User: Which surface does the antibody cover on this bacterial DUF4248 domain-containing protein?
Target: MEDFINRSYTKKELGLMYFPESMPRTAVNHLMSWIRRCQPLWDELQEMGYEKTCKSFTPKQVKAIIDNLGEPGY
Starting Fv: VH: QVQLPESGPRLVKPSETLSLTCSVSGESVSNRRLYWTWIRQHPGKGLEWIGNIHFSGYTYYSPSLKTRLTISIDTSKNQFYLRLNSATAADTAVYYCARKVPGPGSRGSRVPGMDVWGQGTTVTVSS VL: DIVMTQSPLSLPVTPGEPASISCRSSQSSDDDDDIIFLDWYLQKPGQSPQLLIYLVSNRVSGVPDRFSGSGSGTYFTLKISRVEAEDVGVYYCMQDLQGLITFGQGTKVEIK

This is the structural model for those sequences.
Amino acid sequence: MEDFINRSYTKKELGLMYFPESMPRTAVNHLMSWIRRCQPLWDELQEMGYEKTCKSFTPKQVKAIIDNLGEPGY
Amino acid sequence: QVQLPESGPRLVKPSETLSLTCSVSGESVSNRRLYWTWIRQHPGKGLEWIGNIHFSGYTYYSPSLKTRLTISIDTSKNQFYLRLNSATAADTAVYYCARKVPGPGSRGSRVPGMDVWGQGTTVTVSS
Amino acid sequence: DIVMTQSPLSLPVTPGEPASISCRSSQSSDDDDDIIFLDWYLQKPGQSPQLLIYLVSNRVSGVPDRFSGSGSGTYFTLKISRVEAEDVGVYYCMQDLQGLITFGQGTKVEIK
Repeated sequence: MEDFINRSYTKKELGLMYFPESMPRTAVNHLMSWIRRCQPLWDELQEMGYEKTCKSFTPKQVKAIIDNLGEPGY
Repeated sequence: QVQLPESGPRLVKPSETLSLTCSVSGESVSNRRLYWTWIRQHPGKGLEWIGNIHFSGYTYYSPSLKTRLTISIDTSKNQFYLRLNSATAADTAVYYCARKVPGPGSRGSRVPGMDVWGQGTTVTVSS
Repeated sequence: DIVMTQSPLSLPVTPGEPASISCRSSQSSDDDDDIIFLDWYLQKPGQSPQLLIYLVSNRVSGVPDRFSGSGSGTYFTLKISRVEAEDVGVYYCMQDLQGLITFGQGTKVEIK
């Protein structure tokens, strides 16, 4: 098991890392549900320029997600 | 090991403020991945959630207690606090603090939910 | 306000036999997705509560596989396939709806 690499990820990539047994669309929906339920994180992402139409998270957004939700892992 | 001992006066007079402290050890209250929670249990009854706090100061309060309730945190002392104003006999309970994991992913054994609880402290509101 | 109603409130069981506890929410989640933030906790006699099941059906590490959770919508079930003496205590369901947490009344499981 390797350390998490902080880089840009697509919503599908990161979603599947958190929820590897879900289908890709379901994994994205689950990840976004967890993000929206964490108000401090949701506020940070919007301040960082998150838009619903984005298909990827920037490295800063990824760091905010990991810092608030924990690293995806086994 | 993470431990969450509760402390404070065990007897509170009616109309006074019920004040409790949760002293966290083995973990920092400044962890943005965690929420800090108060729950109570009335004599012979079930669990009642009181509220959560994040170290940034963001709080969630039970609607039934919100008007009397303040939860606060002191990162320098690694403690968080419960204040419940205008105490009545109905506030007599065992009070627990707990750690809440709000996220789905954590390396190691952490899972979402209230995964670590204090041992509880009994507070009696009586004249 | 959300009410979580458990049934039964008292459940005497014979060791080795199955047990089932239900939990009904007065309100379903308003989320767009299918995540249901419903947990089961066990409070053994003289102890603080402990998390058993999270997100409806996921066992915490170390919880025996005789425990299973299921459900959807407003109705959820905790099952114990073969009750053991160590399973006695009070079981609580808990739902987190948009950050507001509500526990059920508890189901006291005891050996008859």

Reply: The site spans helical residues around target W34 and N68, plus loops near both termini. All structures and binding changes here are computed, not measured. Numbering is sequential along each chain.

User: The starting model, our first reference, has no reliable placement, so no contacts are assignable. Should heavy-chain S109G with light-chain I35P be considered a gain-of-binding candidate?

Reply: Yes, it gains predicted binding and becomes the reference. P35 rests against target W34, while G109 makes no lasting contact. Proline may stiffen CDR-L1, but neither mutation is isolated.

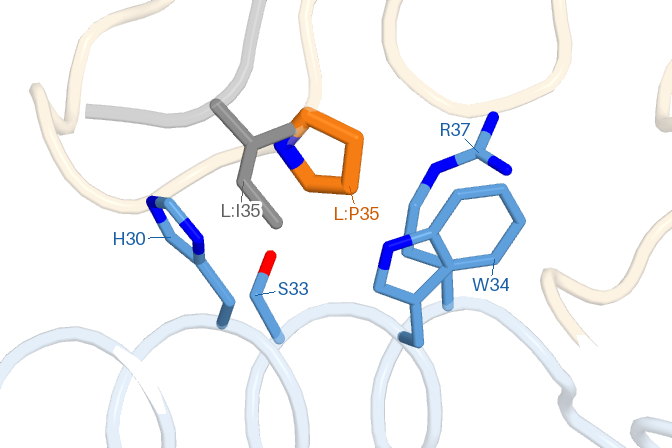
Light-chain I35P beside target H30, S33, W34 and R37, with old side chains gray, new orange and target residues blue. Each close-up shows one of several predicted models, with close polar atoms joined by dashes; a bond that most other predictions lack is treated as absent in the text.

User: Heavy-chain G108 lacks stable contacts, and light-chain G99 grazes target R37. Does heavy-chain G108D with light-chain G99N improve recognition?

Reply: Yes, predicted recognition improves, and both carry forward. N99 hydrogen-bonds to target R37's backbone, D108 finds no partner, and heavy-chain R107 gains contact with target G73. Either mutation could contribute.

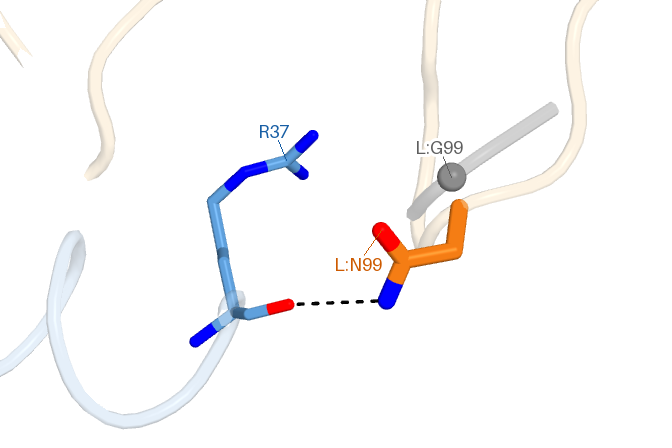
Light-chain G99N near target R37.

User: Heavy-chain R33 lies along target D67 through G70. Heavy-chain R107 touches target M1, P72 and G73, bonds to E2's backbone and salt-bridges E71. Is R33Y with R107G stronger or weaker?

Reply: Weaker in prediction, with no dependable placement remaining. Losing both arginines may cost charge complementarity with this acidic region.

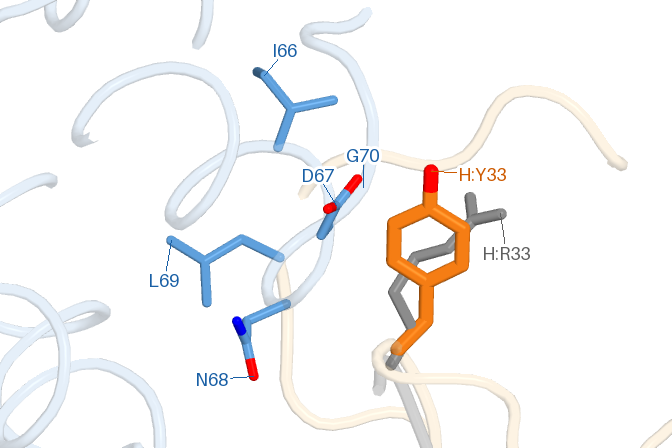
Heavy-chain R33Y beside target I66 through G70.

User: Light-chain D34 hydrogen-bonds to target S33. Does light-chain D34G with heavy-chain R107Y, replacing the partner of target E71, improve binding?

Reply: No, modelled binding worsens. Y107 holds no contact, and G34 only brushes target H30 and S33. Either the lost salt bridge or the lost hydrogen bond could matter.

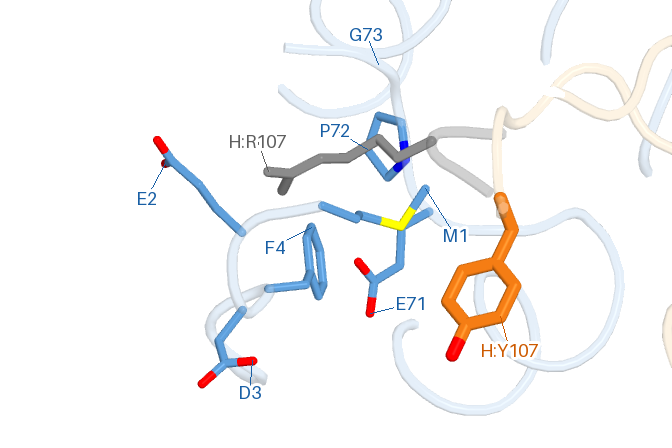
Heavy-chain R107Y near target E2, E71, P72 and G73.

User: Heavy-chain Y35 skims target C38 through P40. Heavy-chain Y58 covers target Q39 and P40 and hydrogen-bonds to D43. Do Y35L and Y58S together favour complex formation?

Reply: It is predicted to be disfavoured. Neither replacement keeps contact, although heavy-chain Y60 now meets target Q39. Serine probably lacks the reach, but Y35L may share responsibility.

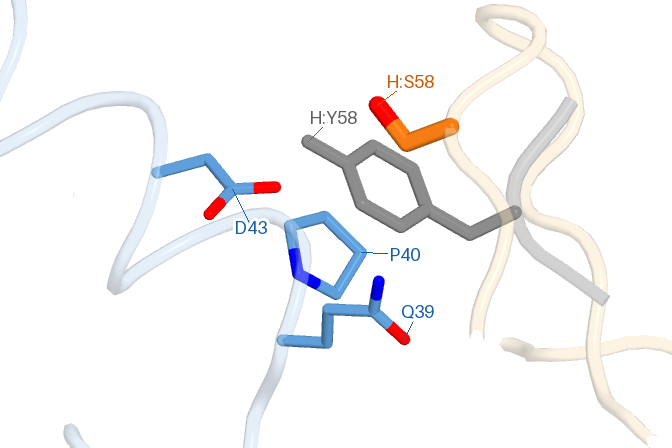
Heavy-chain Y58S beside target Q39, P40 and D43.

User: Heavy-chain P104, in CDR-H3, nestles among target Y18, F19, W34 and L69. How would you classify binding with P104Y?

Reply: Decreased, computationally. Tyrosine keeps target F19 and W34 and hydrogen-bonds to H30, but leaves Y18 and L69. Compact, rigid proline apparently fits this hydrophobic patch better.

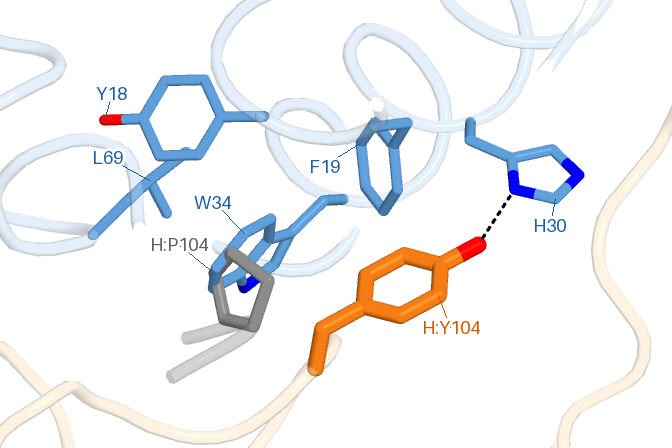
Heavy-chain P104Y among target Y18, F19, H30, W34 and L69.

User: Light-chain D33 hydrogen-bonds to target N29 and, through its backbone, H30. Does light-chain D33H with heavy-chain R107M, removing the charge facing target E71, gain binding?

Reply: No, it loses predicted binding. H33 keeps only the bond to target H30, and M107 disengages. Methionine offers length without charge, which may be insufficient here.

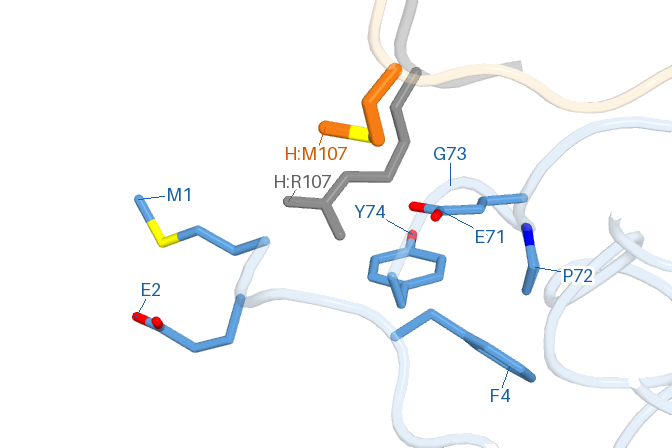
Heavy-chain R107M near target E2, E71 and Y74.

User: Light-chain L55 leans on target W34. Does light-chain L55F improve recognition alongside heavy-chain R107E, which reverses that same charge?

Reply: No, modelled recognition worsens. F55 still meets target W34, but light-chain P35 no longer does. E107 merely grazes target G70, E71 and Y74. Repulsion and crowding are both plausible.

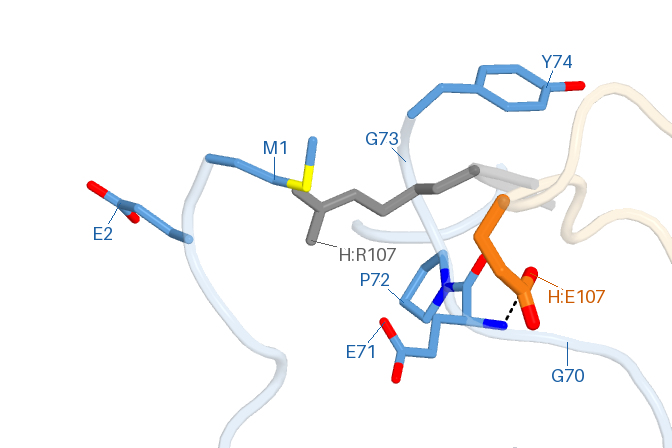
Heavy-chain R107E near target E2, G70, E71 and Y74.

User: Heavy-chain P102, in CDR-H3, only just reaches target W34. Is P102N stronger or weaker?

Reply: Much stronger in prediction, making it the reference. Asparagine hydrogen-bonds to target N68's backbone, and heavy-chain R33 gains a backbone pairing with target D67. Those bonds may help, as may freeing the loop from proline's constraint.

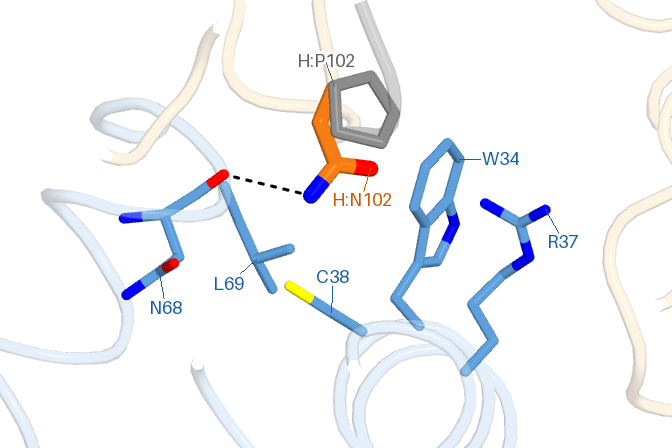
Heavy-chain P102N near target W34, N68 and L69.

User: Light-chain D33 touches and hydrogen-bonds to target N29. Does D33T improve binding?

Reply: No, it is predicted to be roughly neutral, so the reference stands. Threonine keeps the contact without the bond, suggesting that bond contributes little.

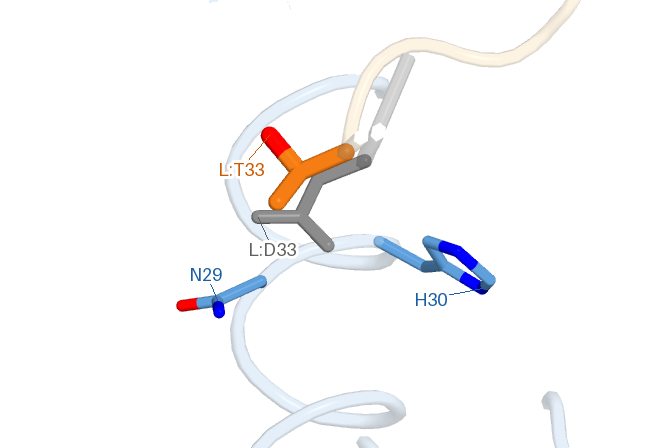
Light-chain D33T beside target N29 and H30.

User: Heavy-chain R32 salt-bridges target E44 and D67, and heavy-chain N102 bonds to target N68. Is complex formation favoured by R32K with N102Q?

Reply: Modelled formation is essentially unaffected, and neither is kept. Lysine retains the bridge to target E44 only, while glutamine loses the hydrogen bond. Heavy-chain R33's backbone pairing also disappears, so P102N's benefit may owe more to removing proline than to those bonds.

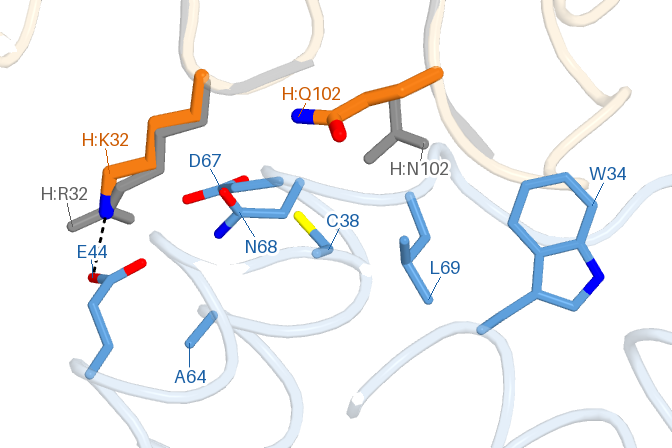
Heavy-chain R32K and N102Q near target E44, D67, N68 and L69.

User: Light-chain D34 bonds to target S33, while light-chain I36 has no regular partner. How would you classify D34G with I36T?

Reply: Predicted binding is about unchanged, leaving the reference in place. G34 skims target S33, and T36 remains unengaged. This points toward R107Y as the cause of the earlier loss, although that reference differed.

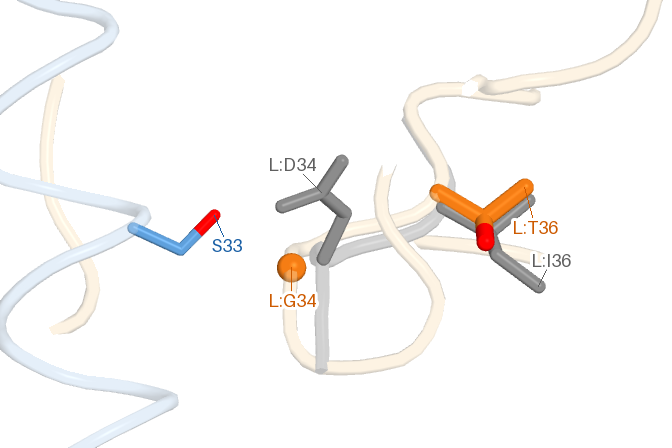
Light-chain D34G and I36T near target S33.

User: Heavy-chain P104 occupies the hydrophobic patch, and heavy-chain R107 now bonds with target E2, E71 and Y74. Is P104L with R107W a gain-of-binding candidate?

Reply: No, predicted binding falls sharply. Leucine keeps target Y18, F19 and W34 and pairs backbones with L69, but W107 loses its hold. The missing arginine is a likely cause, though leucine could also distort the loop.

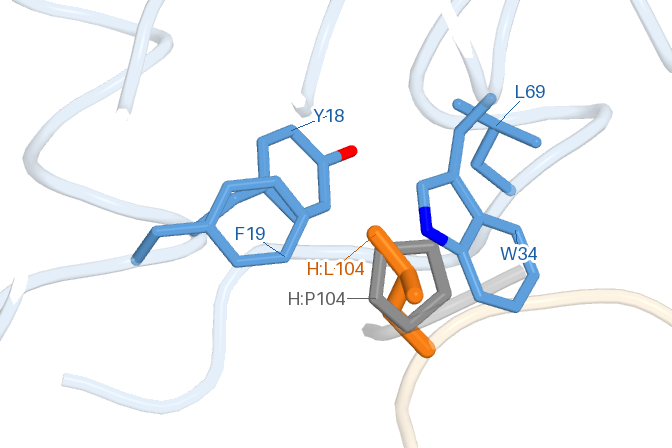
Heavy-chain P104L among target Y18, F19, W34 and L69.

User: Light-chain D32 brushes target H30, and light-chain D33 bonds to target N29. Does D32N with D33A improve recognition?

Reply: No, computed recognition stays similar, and neither is retained. N32 still brushes target H30, and A33 touches N29. These charges seem dispensable.

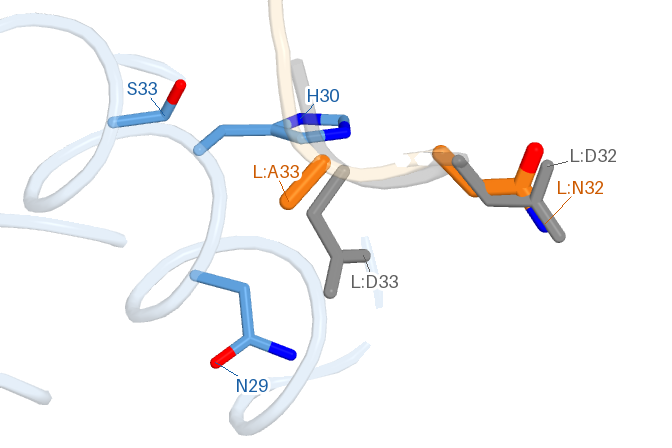
Light-chain D32N and D33A near target N29, H30 and S33.

User: Light-chain I101, in CDR-L3, makes no consistent contact. Is I101Y stronger or weaker?

Reply: About equal in prediction, so the reference stays. Tyrosine also fails to engage, probably sitting too far away.

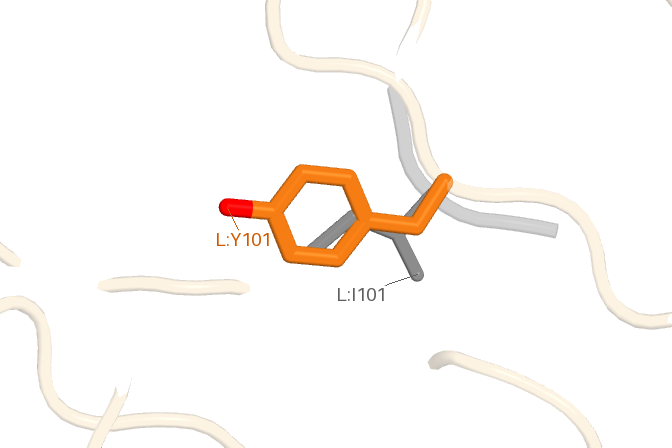
Light-chain I101Y, with no target residue close enough to draw.

User: Which design comes out best?

Reply: The one carrying heavy-chain P102N, G108D and S109G with light-chain I35P and G99N. Its predicted binding far exceeds the start's, with a confidently modelled interface.
Final Fv: VH: QVQLPESGPRLVKPSETLSLTCSVSGESVSNRRLYWTWIRQHPGKGLEWIGNIHFSGYTYYSPSLKTRLTISIDTSKNQFYLRLNSATAADTAVYYCARKVNGPGSRDGRVPGMDVWGQGTTVTVSS VL: DIVMTQSPLSLPVTPGEPASISCRSSQSSDDDDDPIFLDWYLQKPGQSPQLLIYLVSNRVSGVPDRFSGSGSGTYFTLKISRVEAEDVGVYYCMQDLQNLITFGQGTKVEIK

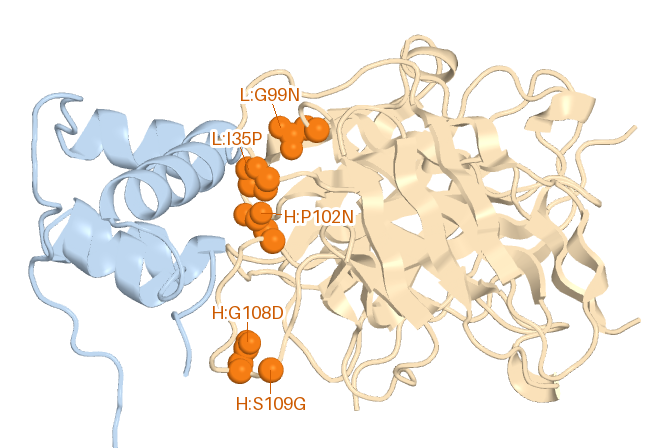
The final complex, with target pale blue, binder pale orange and mutated side chains as orange spheres.

User: What does this target want from a binder?

Reply: The predictions favour positive side chains facing its acidic residues: heavy-chain R107 at target E71, and arginine or lysine at heavy-chain 32 near target E44. Every candidate replacing R107 fares worse, though each carries another mutation.

They also favour compact hydrophobic packing around target W34, from heavy-chain P104 and P112 and light-chain P35, F37 and L55. Heavy-chain R33, G105 and S106 pair with the target backbone from D67 to E71, heavy-chain Y58 reaches target D43, and light-chain D96 salt-bridges target R37. Heavy-chain 102 suits an amide side chain, while light-chain 32 through 34 appear tolerant.

The predictions argue against proline at heavy-chain 102, tyrosine at heavy-chain 104, losing heavy-chain R107, and shrinking heavy-chain Y35 and Y58 together.